# Designing a minibinder against an archaeal putative S1 family peptidase

The target was a putative S1 family peptidase from Archaea.

Target sequence: MIPVDEEELVRIIENASPWVVNISVSMVQDAYMNAAPVQGMGSGIVVDSAGYILTNNHIVENANGMVVSMFDGTQLDGTLMGNDPMSDVAVVKVDSNKKLPVARLGNSDGVKVGNTAIAIGNPFGFMLRGPTVTVGVISALNRTIQADKGVFENLFQTDAHINPGNSGGPLLNSKGEVIGMNSANIPFAQGIGFSIPINNAMAIAKELIEHGKVIRPWLGILGIGLNKDIAAYYNLSAEEGVLITRSFENSPAWAEGITSGDVITKVDGKPIKDMTELAGYVRKKKIGDVITLSVKRGNLQGDVKVRLAEIPTSK

Starting binder: MELEFNDNMSFEELMELFREAMEAPDDEEQERRMRRIFEALQRNRGKFSDSEVRLLISMMSNFRRI

Backbone model:
């Protein structure tokens, strides 16, 4: 299916190209041995006139310095404002004495399956001067993907080819509005690519600009959400809740004596059915908030007060 | 960890591999162990009941850190 006519597609690409940038990372570390196309070479989106550029965390996370190449060949030094491995979002700042072209952002909350998806990248910068473009549709919404850096939630799935060349670049609708930021670092199957909804990416970008990091509350457990079959396997009387398989040393849960084998059945007096409900409740809290967990341990049941901390970074 | 797969694995052995995957020291090792469990399940699919397969897949899908 061709969601737009050829002339309109060409126009969208031409109008977008000025604000789709190349990001090149200068790797001067002793361990520069990676055969990938230059560590951190990818795309970015100019999202405001102050010089903020949206890109993927995996492109910039190990950078000592970075160069942003505009479509017109202009090269600007980039400064990392912040990055978030868990969402694969990062923000780079450039200073320009010229007015920067700025992307037109759409509303990713309005996106539906079957909508046009146009992925644009600037993988080689001034050397090639041309964008790379792939076209498809939004194939699915609200995808959750387990990856090595955690769980990526609320993703768009697309059959527009997402690859290292357009990673960090925009996914556009048929109006030329940015609806997502592409991520080649999220695991995929054949013909499946993922993009981060732009509303989510921009919310994260705001935190990175303001705080240098995303501030996430942390309980410090590893758990299995219960259902009838899982509860039966572990010979548990509770068929709903979260079975603790590990509490991380020095975490909030660990400090209060929560340990493997415990089952969390309520949070702040509200029954929880599974891990999704517990995780969602904790995510809405702030660091330093105290939550009360109702815990079963064998035949015993009691409440445990836990003060949430900041989730540790990988570094 | 001594994670070896063979054509004659019992379901209990596969569950032990899952337990060891949950105890992995980091996310990269955990993902590697989970992938190997999935591969072992595929190679030995005919040896397990549908309920056993559903259980293991359910556990792997409901397993998460917060």
């Amino acid at each position: 299916m061709i969601p737009v006519d050829e002339e309109e597609l060409v126009r969208i690409i031409e109008n977008a190209s000025p604000w789709v940038v190349n990001i090149s990372v200068s790797m001067v570390q002793d361990a520069y041995m990676n055969a990938a196309p230059v560590q951190g070479m990818g795309s970015g989106i100019v999202v405001d006139s102050a010089g903020y550029i949206l890109t993927n965390n995996h492109i910039v996370e190990n950078a000592n310095g970075m160069v942003v190449s505009m479509f017109d060949g202009t090269q600007l030094d980039g400064t990392l404002m912040g990055n978030d491995p868990m969402s694969d979002v990062a923000v780079v700042k450039v200073d320009s004495n010229k007015k920067l072209p700025v992307a037109r952002l759409g509303n990713s909350d309005g996106v539906k399956v079957g909508n046009t998806a146009i992925a644009i990248g600037n993988p080689f910068g001034f050397m090639l001067r041309g964008p790379t473009v792939t076209v498809g549709v939004i194939s699915a919404l609200n995808r959750t993907i387990q990856a090595d850096k955690g769980v990526f939630e609320n993703l768009f799935q697309t059959d527009a080819h997402i690859n290292p060349g357009n990673s960090g670049g925009p996914l556009l609708n048929s109006k030329g509005e940015v609806i997502g930021m592409n991520s080649a670092n999220i695991p995929f199957a054949q013909g499946i690519g993922f993009s981060i909804p732009i509303n989510n990416a921009m919310a994260i970008a705001k935190e990175l600009i303001e705080h240098g990091k995303v501030i996430r509350p942390w309980l410090g457990i590893l758990g299995i959400g219960l259902n009838k079959d899982i509860a039966a396997y572990y010979n548990l009387s509770a068929e709903e809740g979260v079975l603790i398989t590990r509490s991380f040393e020095n975490s909030p849960a660990w400090a209060e004596g929560i340990t493997s084998g415990d089952v969390i059945t309520k949070v702040d007096g509200k029954p929880i059915k599974d891990m999704t409900e517990l995780a969602g409740y904790v995510r809405k809290k702030k660091i330093g908030d105290v939550i009360t967990l109702s815990v079963k341990r064998g035949n015993l049941q009691g409440d445990v007060k836990v003060r949430l901390a900041e989730i540790p970074t990988s570094k | 960890m001594e994670l070896e797969f063979n054509d004659n694995m019992s379901f209990e052995e596969l569950m032990e591999l899952f337990r060891e995957a949950m105890e992995a020291p980091d996310d990269e090792e955990q993902e590697r162990r989970m992938r190997r469990i999935f591969e072992a399940l595929q190679r030995n699919r005919g040896k397990f009941s549908d309920s056993e397969v559903r259980l293991l897949i359910s556990m792997m899908s409901n397993f998460r850190r917060i």

All structures and binding effects described here were predicted by computation, and none was measured.

## Trial 1

M15Q with F63K greatly underperformed the starting design in silico. Binder M15 had rested against target Y233, and F63 against target L222 and I224. The variant could not be placed reliably. Polar side chains probably suited these hydrophobic contacts poorly, though neither change was tested alone.

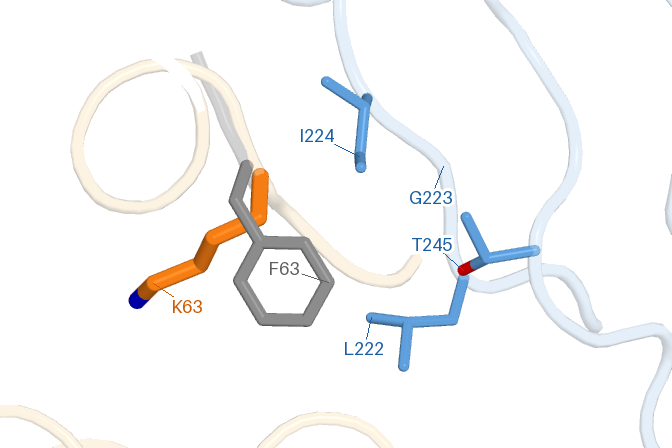
F63K near target L222 and I224, with the old side chain gray, the new one orange and target residues blue. Throughout, dashed lines are the polar contacts of just the one model drawn; the text counts only contacts that most of the models share.

## Trial 2

M15L, D27Y and N62F together were predicted to be strongly deleterious, leaving no trustworthy pose. Binder D27 had lacked a steady partner, whereas M15 had met target Y233, and N62 had touched target I230 and formed a backbone hydrogen bond with G225. A bulky phenylalanine may have disturbed that pairing.

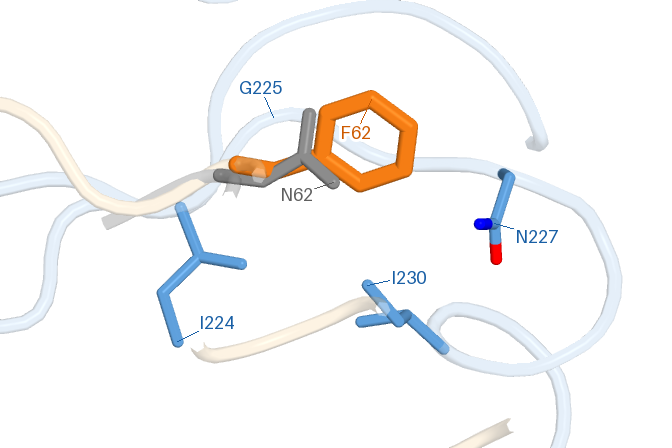
N62F beside target G225 and I230.

## Trial 3

A24F, D27S and R64L were predicted to be neutral and were not kept. Binder position 64 lost its salt bridge to target E153 and its contact with A279, gained V151, and retained its backbone bond to G223. Binder F63 lost its packing, while F24 and S27 had no steady partners. The salt bridge appeared dispensable.

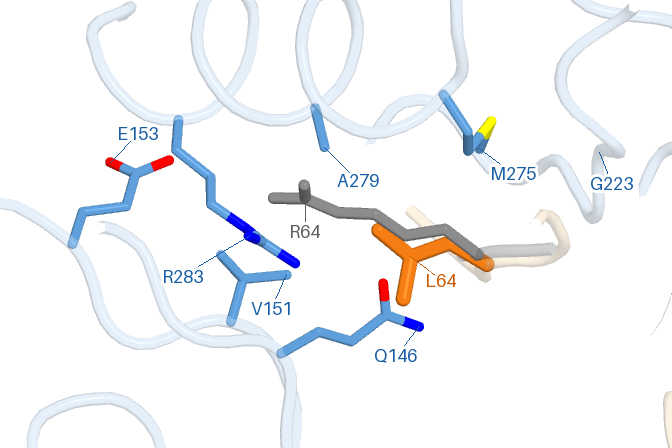
R64L among target V151, E153, G223 and M275.

## Trial 4

With M22E and I66V, the binder underperformed the starting design in silico. Binder M22 had lain against target I224 and T245, while I66 had filled a hydrophobic target pocket formed by L219, I221, M275, L278 and A279. Reducing nonpolar surface at both sites may have been costly, but the new pose was too uncertain to tell.

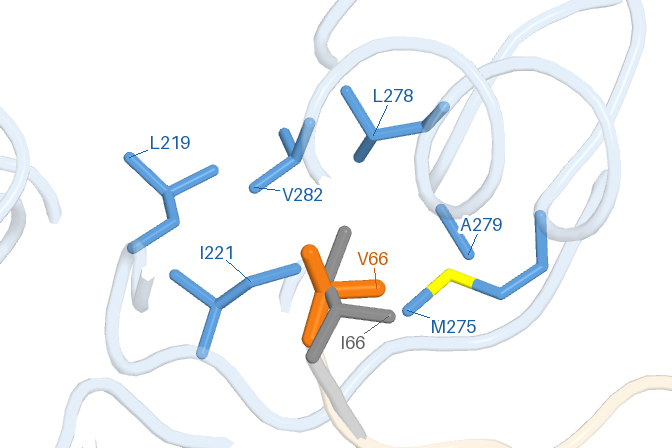
I66V among target L219, I221, M275 and L278.

## Trial 5

S58L and M59Y, both in the third helix, were predicted to be strongly deleterious. Binder S58 had hydrogen-bonded to target N227, and M59 had nestled among target I230, Y233 and Y234. No dependable pose emerged. Leucine cannot make serine's side-chain bond, and a rigid tyrosine may have fitted less well than flexible methionine.

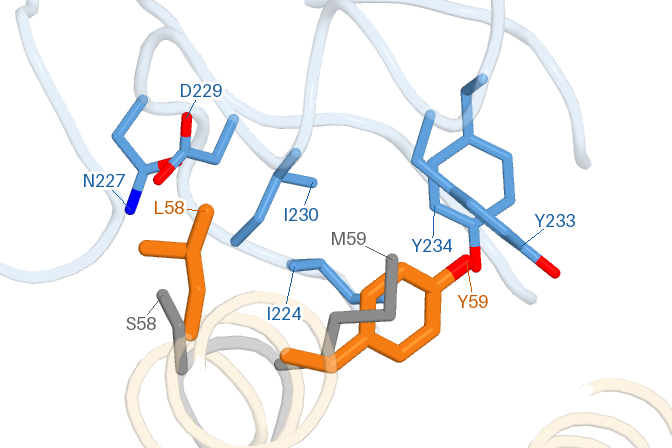
M59Y and S58L, laid onto the earlier design's pose, near target N227, I230, Y233 and Y234.

## Trial 6

M15V with I66L roughly matched the starting design in silico and was not retained. Binder V15 still met target Y233, while L66 preserved the pocket contacts and backbone bonds and also reached target V282. Both positions apparently accepted another aliphatic side chain.

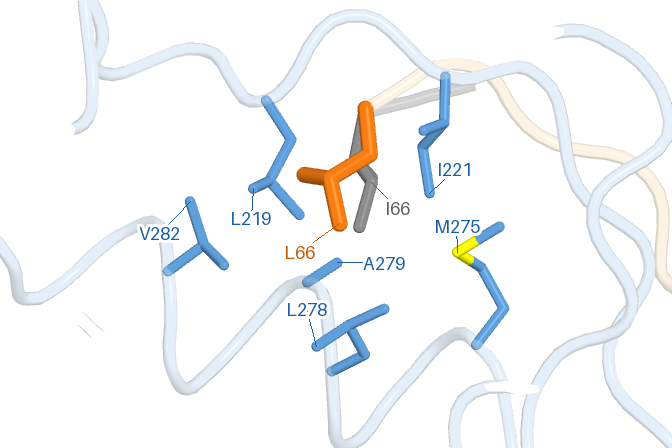
I66L among target L219, I221 and V282.

## Trial 7

P25D and R64G were predicted to be beneficial, and this variant became the current lead. Binder G64 kept the backbone bond to target G223 but gave up arginine's contacts with E153, M275 and A279. Binder I66 gained target V282, F63 lost its packing, and loop position 25 had no steady partner before or after. Glycine may have let the terminal strand settle differently, although the gain could not be assigned to either change.

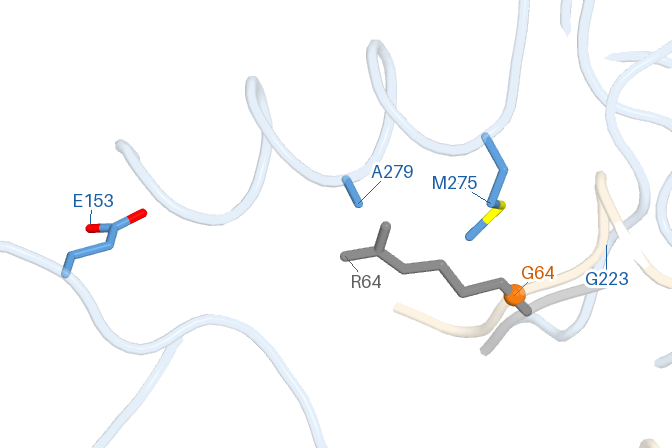
R64G near target E153, G223, M275 and A279.

## Trial 8

M22D, E28A and M59S greatly underperformed the current lead in silico, with no reliable placement. In the lead, binder M22 touched target L222 and I224, E28 formed a salt bridge with target K149, and M59 sat against target I230, Y233 and Y234. Short polar replacements for both methionines plausibly stripped away hydrophobic contact, and alanine could not maintain the salt bridge.

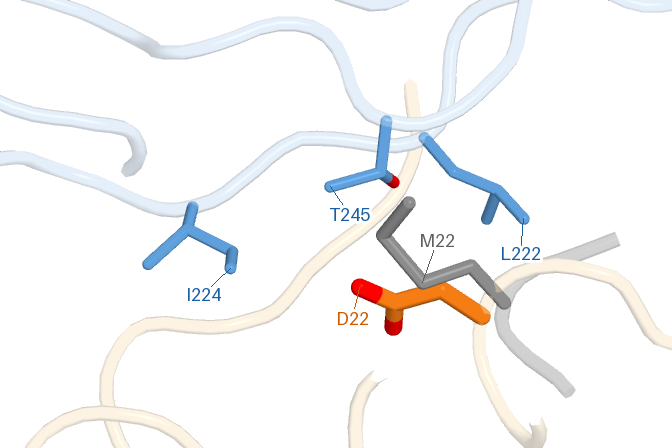
M22D near target L222, I224 and T245.

## Trial 9

For L55V, G64I and I66V, the predicted effect was strongly deleterious and the pose unresolved. Binder L55 had contacted target I230 and Y233, which a shorter valine might not reach. Isoleucine, branched close to the backbone, might have crowded the pairing with target G223, while V66 shortened the pocket residue.

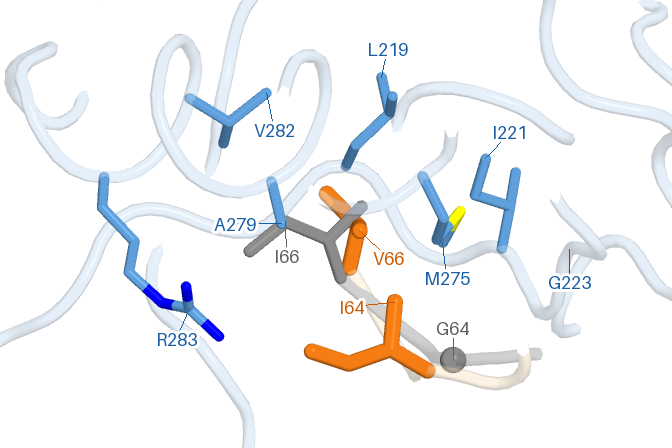
I66V and G64I near target I221, G223 and M275.

## Trial 10

R54F with G64T underperformed the current lead by a wide margin in silico. Phenylalanine could not keep binder R54's salt bridge to target D229. Threonine again put a β-branched side chain at binder position 64, where arginine, leucine and glycine had been tolerated. Either change could have mattered, and no credible pose was available to distinguish them.

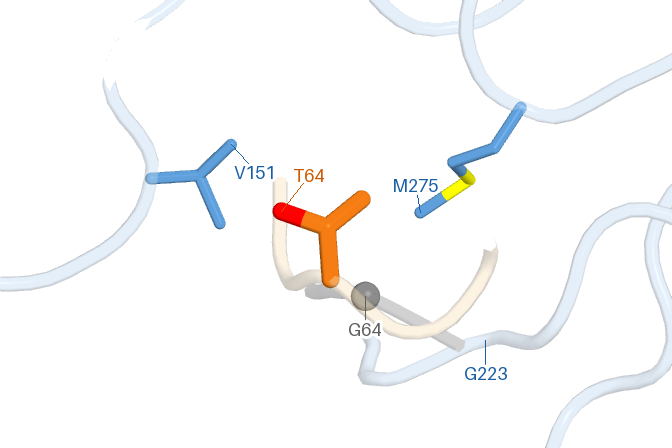
G64T near target V151, G223 and M275.

## Trial 11

D27Y and E31K, in the second helix, were predicted to be neutral, so the lead stood. Binder position 27 exchanged a glancing contact with target K149 for equally light ones with G150 and K315, and K31 newly reached target D148. Target R246 gained a salt bridge from binder D25, while its bridge to binder E23 gave way to a backbone hydrogen bond. These exchanges may have balanced out.

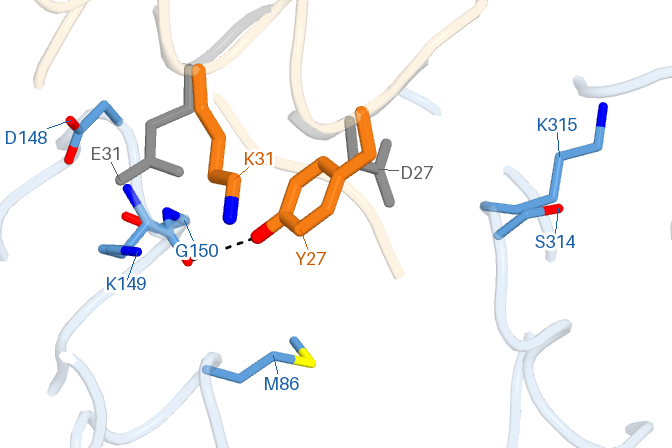
D27Y and E31K, with the old binder laid onto the new pose, near target D148, K149, G150 and K315.

## Trial 12

I57R and I66V performed on a par with the current lead in silico and were not kept. Binder position 57 had no steady partner either way. V66 lost target M275 and R283 but held the rest of the pocket and the backbone bonds to target G220 and I221, suggesting that valine was large enough.

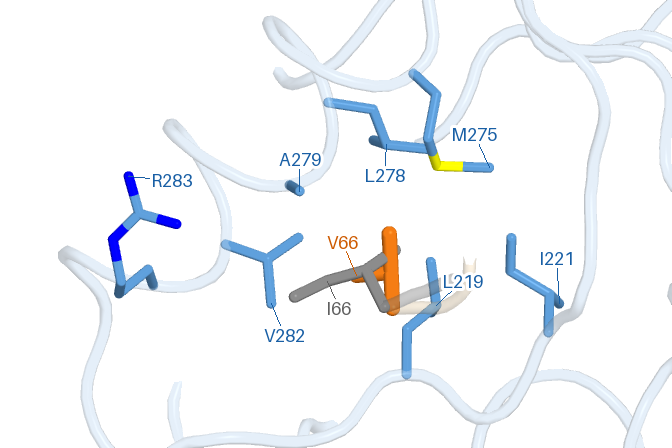
I66V among target I221, M275, V282 and R283.

## Trial 13

M22E, S58G and S61K were predicted to be neutral, leaving the lead unchanged. Binder E22 traded contact with target L222 and I224 for a hydrogen bond and packing with T245. G58 lost the bond to target N227, and position 61 remained unengaged. New contacts, from binder F18 to target I224 and binder R19 to target Y233, may have compensated.

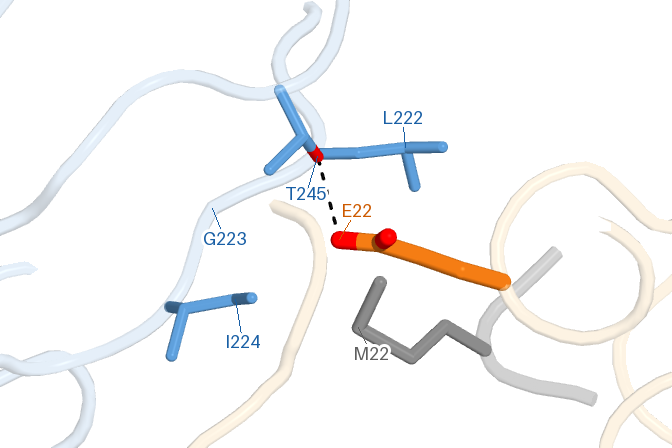
M22E beside target L222, I224 and T245.

## Trial 14

M22L with R65P greatly underperformed the current lead in silico. Both new residues still touched target L222, and binder L22 swapped target I224 for T245, so the contacts did not explain the drop. Proline restricts backbone shape and lacks an amide hydrogen, which may have strained the binder's strand.

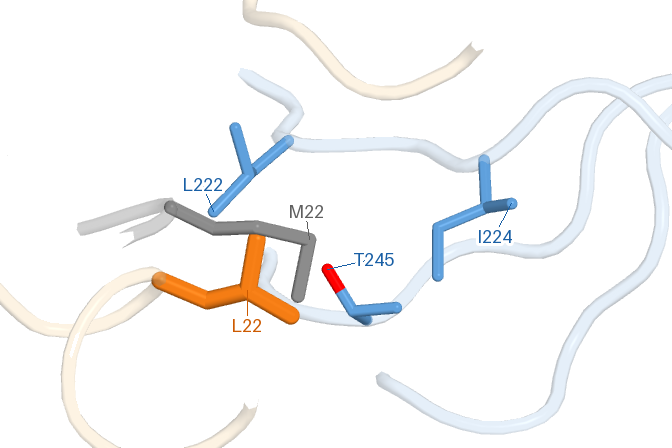
M22L beside target L222, I224 and T245.

## Trial 15

The prediction for R33N, F63V and I66V was neutral, and the lead was retained. Binder position 33 had no steady partner, and V66 kept the pocket contacts except target R283. F63 had only grazed the target in the lead, as V63 did now, so its aromatic ring seemed unnecessary.

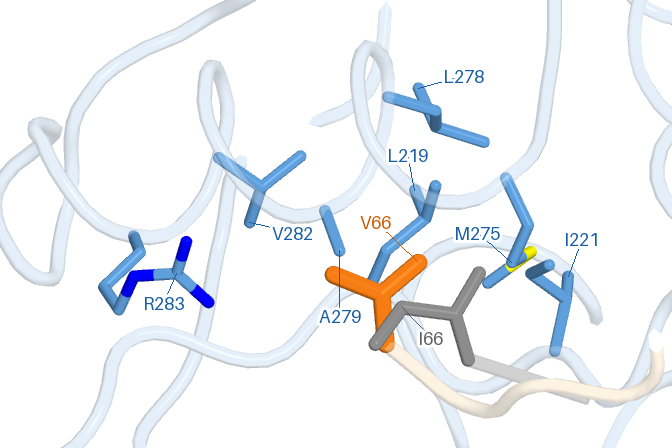
I66V among target L219, I221, L278 and R283.

## Trial 16

A24I, E31K and I66V outperformed the current lead in silico and were carried forward. Binder I24 brushed target R246, K31 had no steady partner, and V66 lost target M275, L278 and R283 while keeping its backbone bonds. Elsewhere, binder F18 gained target I224, and target R246 gained a backbone hydrogen bond with binder E23 and a salt bridge with binder D25. A better-seated loop may have helped, although similar R246 contacts brought no predicted gain in trial 11.

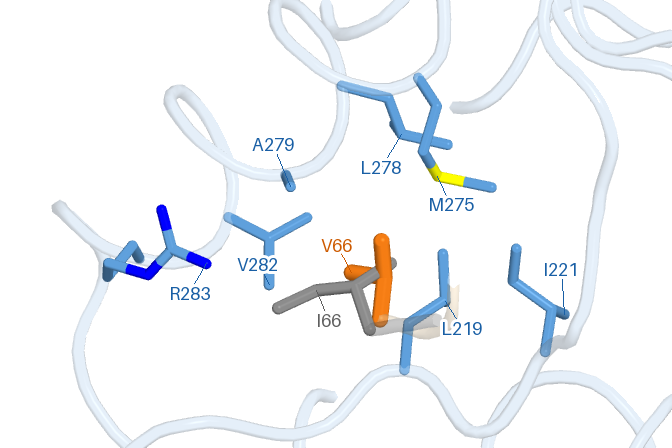
I66V among target L219, I221, A279 and V282.

## The final design and what the predictions favored

The best design came from trial 16. It carried A24I, P25D, E31K, R64G and I66V, and greatly outperformed the starting design in silico.

Final binder: MELEFNDNMSFEELMELFREAMEIDDDEEQKRRMRRIFEALQRNRGKFSDSEVRLLISMMSNFGRV

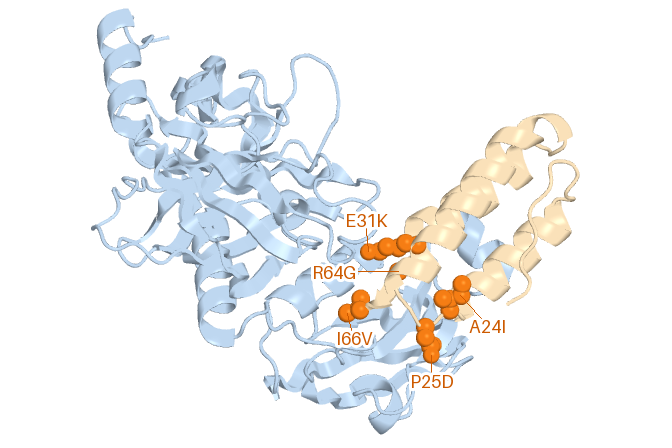
The final complex, with the target pale blue, the binder pale orange and side chains that differ from the start as orange spheres.

Because changes always came in groups, the preferences at each position remained inferences. The predictions favored backbone pairing from binder positions 62, 64 and 66 to target G225, G223 and G220/I221, with asparagine at 62, glycine at 64 and an aliphatic residue at 66. Valine, isoleucine and leucine could each occupy that pocket.

They also favored hydrophobic helix faces, with binder M15, L55 and M59 covering the target patch of I230, Y233 and Y234, and binder F18 and M22 covering target I224. Valine was tolerated at binder positions 15 and 63, and glutamate at 22 in one setting. Around these contacts, the best design paired acidic D25 with target R246 and K315, and basic R54 with target D229.

The predictions disfavored combinations containing β-branched residues at binder position 64, proline at 65, lysine at 63, phenylalanine at 54 or 62, or a serine or tyrosine in place of M59.